The target is an acetyltransferase from Picrophilus torridus.

Target sequence: MPLKIREFNDNDINGIYKVEMLSFGRGAYSYEMIDEMLHDKNSITLVLDNNNIIGYATAVKLNSSSMDVESIAVIPEYQGHGYGKLLLSSLEDKMRGLGYLYSILEVRSMNYRAISMYKKNGYREIEYIKNYYEVNDPGGRDAIRMIKSLH

Starting minibinder sequence: MIEEKIKELIANGVDLKSFAVKVLKELSDSEEIFNAVEKFLKGEYTGSGRSIRLIIHLFKKLIESVPVDATAEELIKKFKELKNE

Co-folded model of the target and the binder:
């Protein structure tokens, strides 16, 4: 089976949870939180399927015009191949198809690779949020909030 | 149901809002996180970023696990236990 991006189904939850644990460490959601997130009617989750789940992305409704890109994760073995960008663009297509005008996200202020990728994909910085993340990592505790117009 | 438990705690004089302010000062400078927790306590929370989902989940687990007449000390102790899980 070739690699593909698709909407999640209930058989994917263990695979998504594995990606979560490998990607977020101490900041990872519990299995219960993943289950709740996936079944939230205000959320959209896409998976990157390469015979197993190697990545996922989730957007959650903020208001009538905007969704927040809550999570984008690709397991370390598959990073650096543009799959994060592919998940992001696929998620934006879903948001656009539902009539949302804006995509919003938060990113650790020192995660320069992610920030660069978002800027190249049409996001701009709108807010710097000090100590937004409780769990520290090399990206720091501060967040940059970014926005993209989907039309 | 979590909303019913919150109402019972408030009716028994448990000051969930003051508790939230206290613990959130140590975790974040973000007024946005505090506003999200306040909305959660009112049953109005609808979702946001990862950091907020983690915090809301901690408060949800706390409320589910404490007695309806919990003291401030009991709230803090349980919160720390849940945060370290």
């Amino acid at each position: 089976m070739p690699l593909k991006i698709r909407e999640f189904n209930d058989n994917d939850i263990n695979g998504i949870y594995k990606v979560e644990m490998l990607s977020f460490g101490r900041g990872a959601y519990s299995y219960e939180m993943i289950d709740e997130m996936l079944h939230d009617k205000n959320s959209i989750t896409l998976v990157l399927d390469n015979n197993n789940i190697i990545g996922y992305a989730t957007a959650v409704k903020l208001n009538s015009s905007s969704m927040d890109v809550e999570s984008i994760a690709v397991i370390p073995e598959y990073q650096g191949h543009g799959y994060g960008k592919l998940l992001l663009s696929s998620l934006e297509d879903k948001m656009r198809g539902l009539g949302y005008l804006y995509s919003i996200l938060e990113v650790r202020s020192m995660n320069y690779r992610a920030i660069s990728m978002y800027k190249k994909n049409g996001y701009r910085e709108i807010e710097y949020i000090k100590n937004y993340y409780e769990v520290n990592d090399p990206g720091g505790r501060d967040a940059i909030r970014m926005i993209k117009s989907l039309h | 149901m979590i909303e019913e438990k919150i109402k019972e705690l408030i009716a028994n004089g448990v000051d969930l809002k003051s508790f939230a302010v206290k613990v959130l000062k140590e975790l974040s400078d973000s007024e946005e996180i505090f506003n999200a927790v306040e909305k959660f306590l009112k049953g109005e929370y609808t979702g946001s970023g990862r950091s907020i989902r983690l915090i809301i989940h901690l408060f949800k687990k706390l409320i589910e696990s404490v007695p309806v007449d919990a003291t401030a000390e009991e709230l803090i102790k349980k919160f720390k236990e849940l945060k370290n899980e």

All structures and binding effects described here are computed predictions, and none has been measured.

Step 1 makes the binder replacements L27I+R50K, which are expected to hurt badly. In the starting design, R50 forms a salt bridge with target E20, lies against target F24, Y29 and E70, and hydrogen-bonds to target S71 and the backbone of G27. Binder L27 rests on target E134, with a backbone hydrogen bond to target R141. The variant cannot be placed reliably on the target. Lysine keeps the charge but lacks arginine's flat, hydrogen-bonding guanidinium group, a plausible cause, though the two replacements are not separated. The start remains the working design.

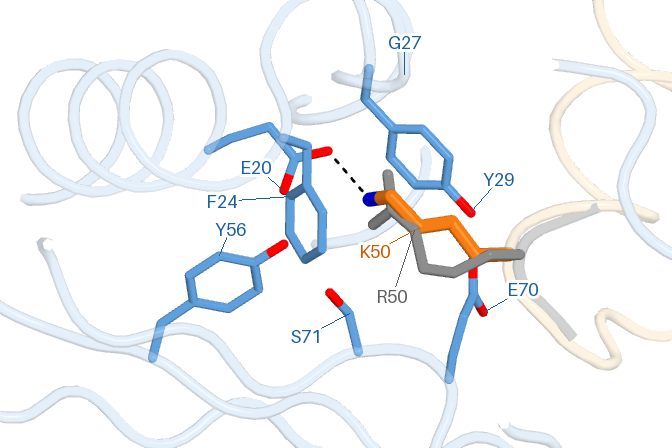
R50K among target E20, F24, Y29, E70 and S71, with the old side chain gray, the new one orange and target residues blue. The close-ups each come from a single predicted structure, whose polar contacts are dashed; the text follows the consensus of the predictions, so the two can differ.

Step 2, R50Q+S51D, is also expected to hurt severely and is dropped. Binder S51 sits against target Y132 and hydrogen-bonds to its backbone, while the variant has no dependable binding geometry. Removing a positive charge and adding a negative one probably suits this acidic patch poorly.

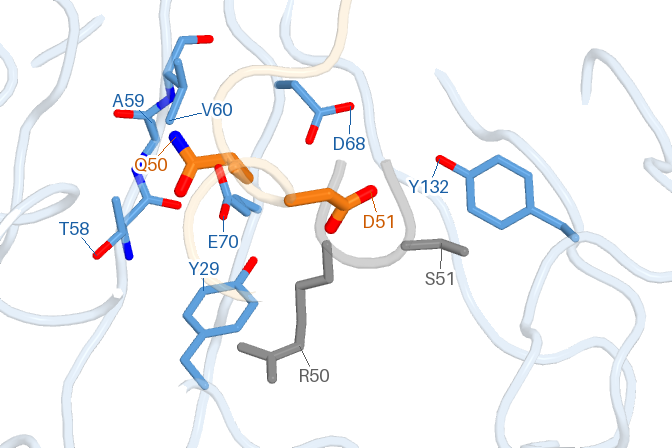
R50Q+S51D laid onto the earlier design's pose, near target Y29, D68, E70 and Y132.

In step 3, L27I+S51A is expected to help, and it becomes the working design. Binder I27 keeps the contacts leucine makes. A51, in helix 4, gives up serine's hydrogen bond but touches both target Y132 and Y133, and binder S48 gains contact with target V60. A small nonpolar group may fit beside these rings better than a hydroxyl, although the gain belongs to the pair. That I27 is tolerated here points to R50K as the trouble in step 1.

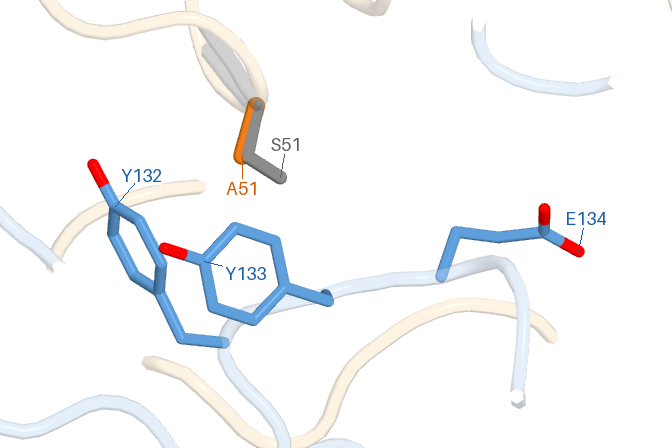
S51A beside target Y132, Y133 and E134.

Step 4 tries R50M alone, which is expected to hurt greatly and is not kept. No convincing complex emerges. Methionine is long and flexible but cannot reproduce the salt bridge to target E20 or donate arginine's hydrogen bonds, suggesting that reach alone is not enough.

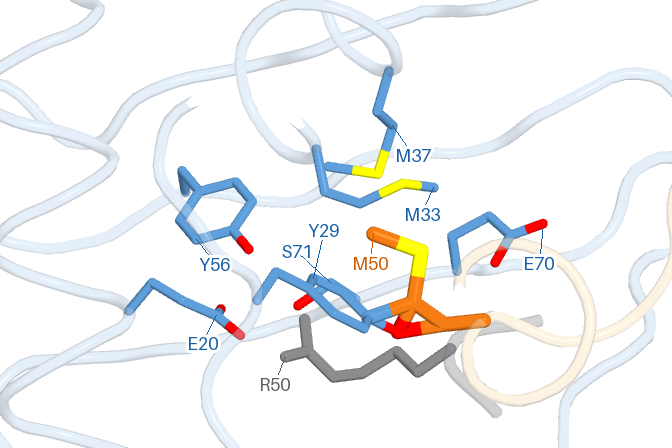
R50M near target E20, Y29, M33, E70 and S71.

Step 5 combines S48N+R50M+L54F; the set is expected to hurt heavily and is discarded. In the working design, binder S48 lies against target V60 and D68, and binder L54 against target Y29 and M33. The variant's placement is too uncertain to read contacts from. Since R50M does similar damage alone, little can be learned about the other two replacements.

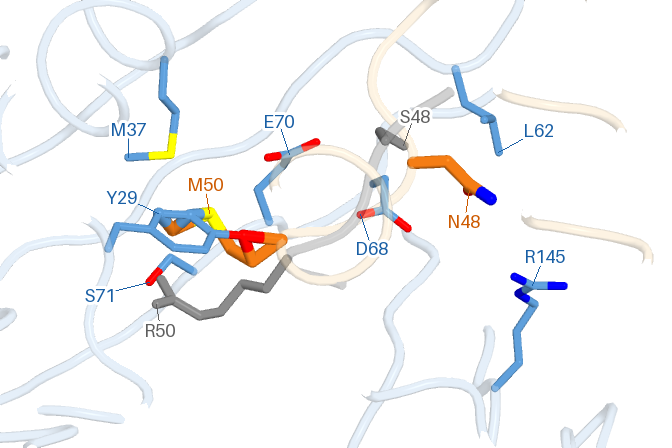
S48N+R50M with target Y29, L62, D68, E70 and S71.

I27D+I52Y, in step 6, is expected to hurt, so the working design stands. Binder D27 retains the backbone hydrogen bond to target R141 but puts a negative charge next to target E134, where isoleucine simply packs. Binder Y52 makes fuller contact with target Y132 than I52 does. Charge repulsion is the likelier culprit, though the tyrosine is not tested separately.

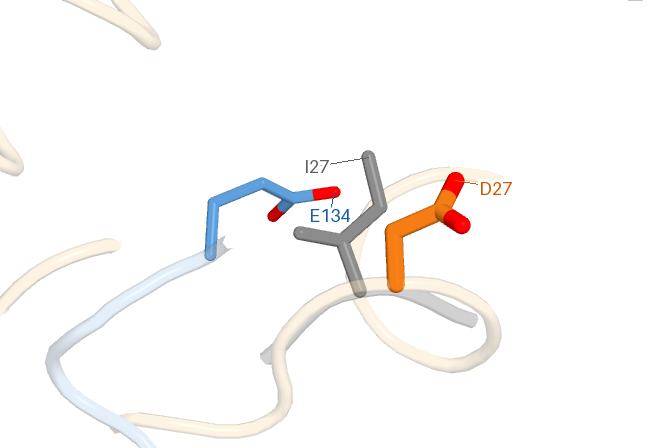
I27D next to target E134.

Step 7 is R50T, expected to hurt sharply and set aside. The binder finds no trustworthy position on the target. Short, neutral threonine presumably cannot span the distance to target E20 or cover the F24 and Y29 rings as arginine does.

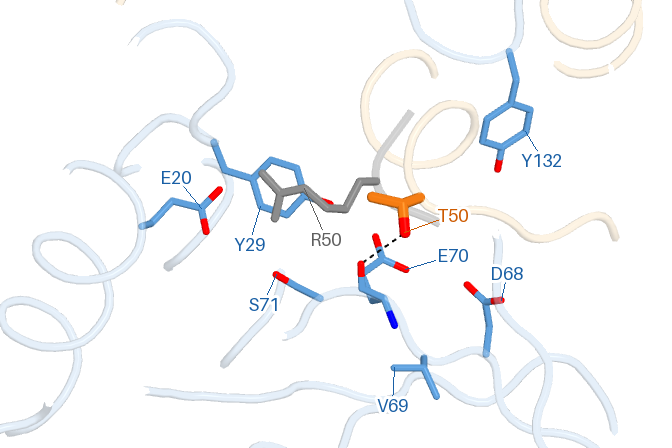
R50T with target E20, Y29, E70 and S71.

With D29Q+R50S+A51V, step 8 is expected to hurt a great deal and is not carried forward. Beforehand, binder D29 hydrogen-bonds to target N131 and binder A51 fits against target Y132 and Y133; afterwards there is no reliable complex to inspect. Losing R50 could account for the result, leaving the effects of Q29 and V51 unknown.

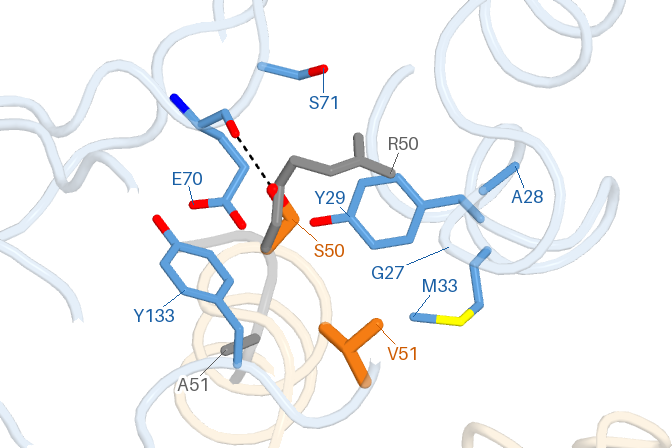
R50S+A51V near target G27, Y29, E70, S71 and Y133.

Step 9 introduces S48P, which is expected to help and joins the working design. Serine in this binder loop touches target V60 and D68, and proline extends that contact to target K61 and L62. Next door, binder G49 gains a backbone hydrogen bond to target E70. The ring adds nonpolar surface and restricts the backbone, so it may both fill the site and steady the loop leading into R50.

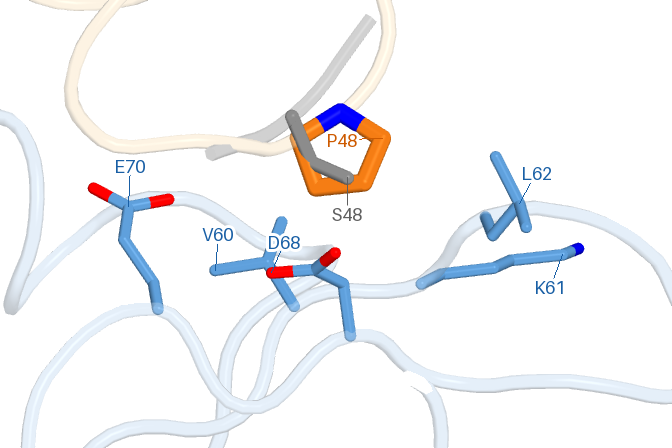
S48P against target V60, K61, L62, D68 and E70.

Step 10, G49H+R53Y+K60Y, is expected to hurt badly and is rejected. Binder G49 supplies the new backbone bond, while binder R53 lies along target Y29, M33 and M37 and forms salt bridges with target D40 and E70. Binder K60 only grazes target E36. The variant has no credible docked arrangement. Crowding at the glycine and loss of the R53 charge are both reasonable explanations, and this step cannot distinguish them.

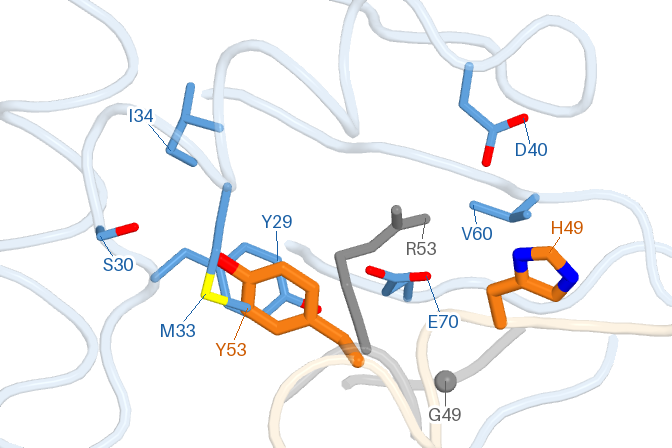
G49H+R53Y laid onto the earlier design's pose, with target Y29, M33, D40, V60 and E70.

In step 11, S18D+S30N+L62A is expected to help, and all three replacements are kept. Binder S30 only brushes the target stretch from I129 to Y132, whereas N30 hydrogen-bonds to the backbone of target K130 and settles against N131 and Y132. Binder positions 18 and 62 have no lasting target contact before or after. The longer reach of the amide is the most visible explanation, but the other two may contribute.

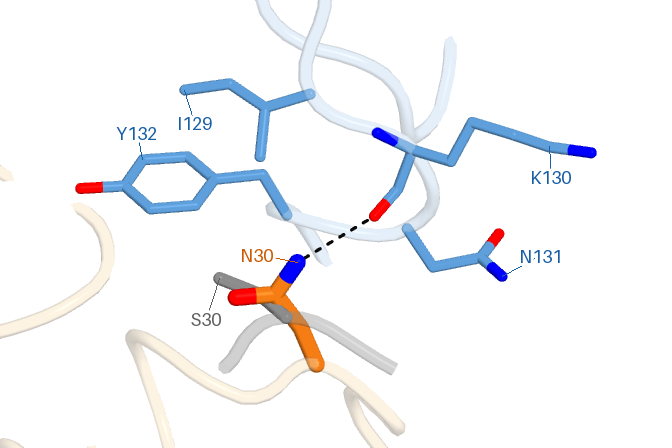
S30N alongside target I129, K130, N131 and Y132.

Step 12 makes E3Q+I10L, expected to leave binding about the same, and the working design is unchanged. Both positions are in binder helix 1, and neither engages the target in either form. Binder I27 regains a contact with target E134, without apparent benefit.

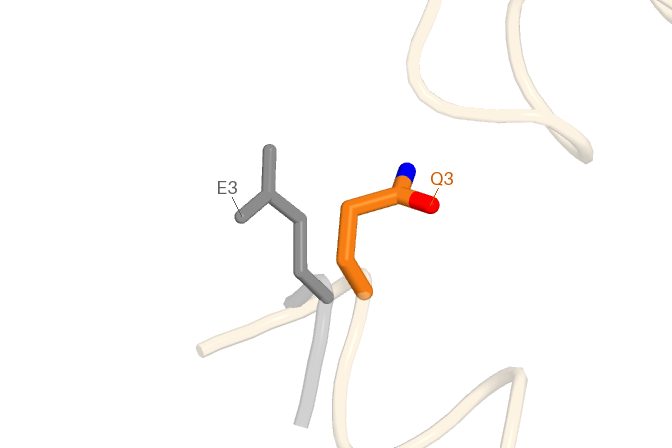
E3Q, with no target residue close enough to draw.

R50L, step 13, is expected to hurt severely and is dropped. Again the complex cannot be modelled with confidence. Leucine could offer nonpolar surface to target F24 and Y29, but like methionine and threonine it lacks the charge and multiple hydrogen-bond donors that this site seems to require.

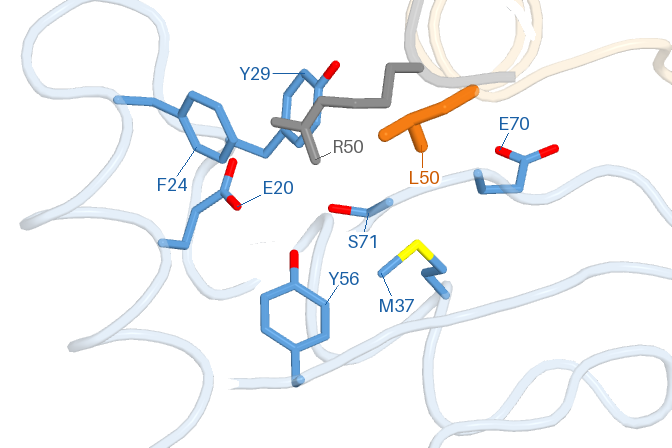
R50L among target E20, F24, Y29, E70 and S71.

For step 14, I2V+E3Q+I56V is expected to make little difference and is not adopted. None of these binder positions holds a steady target contact, old or new, even though 56 is in helix 4. Elsewhere, binder K60 gains a salt bridge with target E32 while binder E64 comes near that same acid, and the two effects may offset each other.

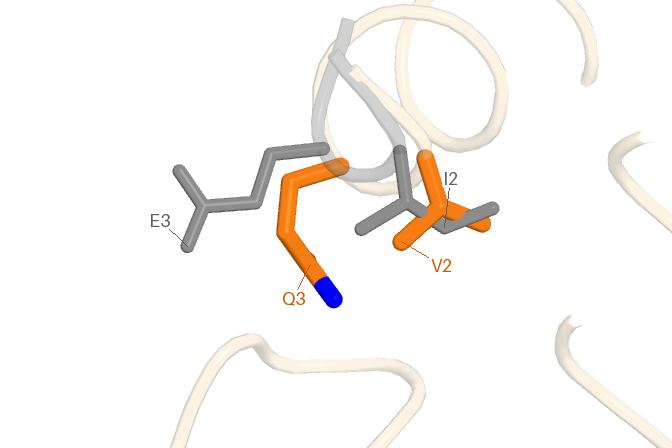
I2V+E3Q, with no target residue near enough to show.

Step 15 brings S28G+N30A+R50K, which is expected to hurt greatly and is not kept. Binder K50 preserves the salt bridge to target E20 and the contact with Y29, but loses the packing against target F24 and E70 and the hydrogen bonds to G27 and S71. Binder A30 loses the bond to target K130 and only skims that loop, while binder position 28 is marginal either way. Binder R53 also slips off target M33. The blame cannot be divided, but the contacts suggest that charge does only part of arginine's job.

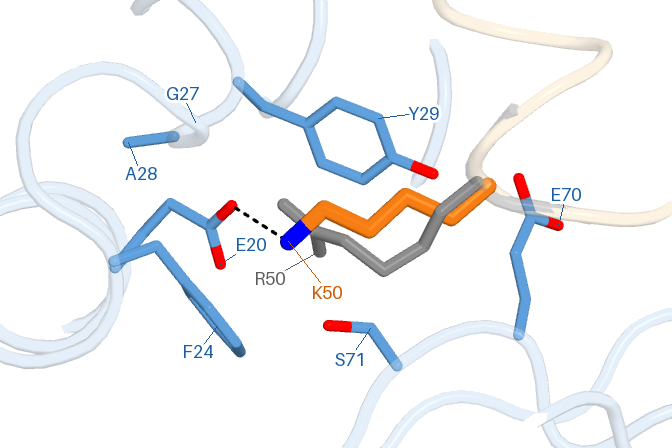
R50K with target E20, F24, G27, Y29, E70 and S71.

Step 16, K17E+F34L+P48S, is expected to hurt, and the working design stays. Binder positions 17 and 34 make no steady contact with the target. Serine at 48 trades proline's packing for glancing contact with target L62, D68 and Y132. Hydrogen bonds from binder Y45 to the target K61 backbone and from binder G49 to target E70 disappear, although binder I52 gains contact with target Y132. This agrees with step 9, but the other two replacements could also matter.

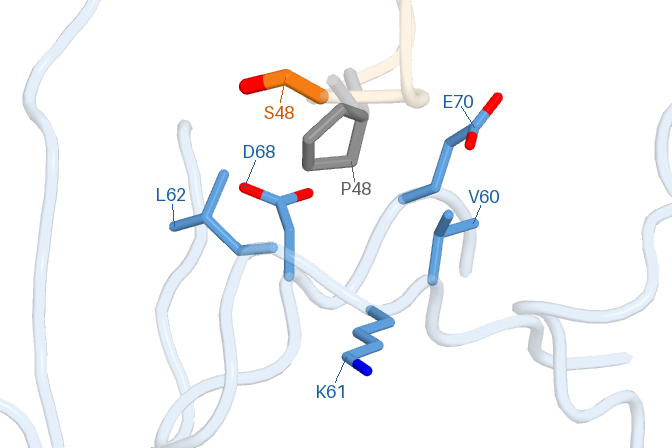
P48S near target V60, K61, L62, D68 and E70.

The best design overall is the one from step 11. It carries S18D+L27I+S30N+S48P+S51A+L62A and is predicted to be far better than the start, with a confidently modelled interface.

Final sequence: MIEEKIKELIANGVDLKDFAVKVLKEISDNEEIFNAVEKFLKGEYTGPGRAIRLIIHLFKKAIESVPVDATAEELIKKFKELKNE

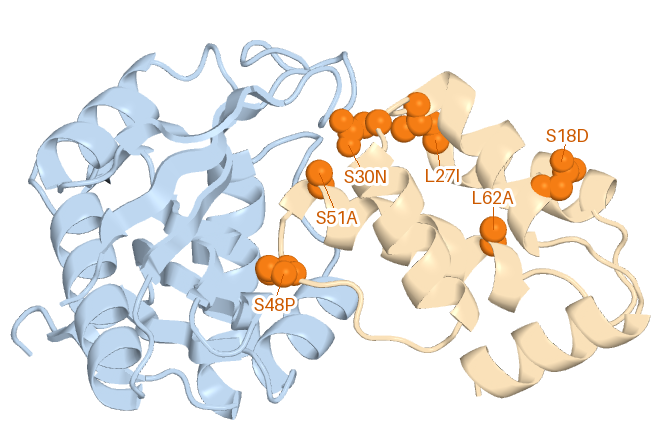
The final complex, with the target pale blue, the binder pale orange and side chains that differ from the start as orange spheres.

Above all, the predictions favor arginine at binder position 50, where it combines a salt bridge to target E20, packing against F24, Y29 and E70, and hydrogen bonds to G27 and S71. Just before it, they favor proline at 48 against target V60, K61, L62 and D68, with binder Y45 and G49 adding hydrogen bonds. Toward the target loop from K130 to E134, the favored designs have a small alanine at 51, a hydrogen-bonding asparagine at 30 and a nonpolar isoleucine at 27, though each arrives alongside other replacements.

The rest of the modelled interface is less tested. Binder R53, L54 and H57 cover the surface around target M33, and binder I33 meets target Y132. Binder R53, K60 and K61 pair with target E70, E36 and E32 respectively, and binder E32 with target R145. The replacements tried in helix 1 offer no clear gain. The predictions argue most strongly against replacing R50, even with lysine. More tentatively, they disfavor acidic side chains at 27 or 51, bulk at 49, and removing the positive charge at 53.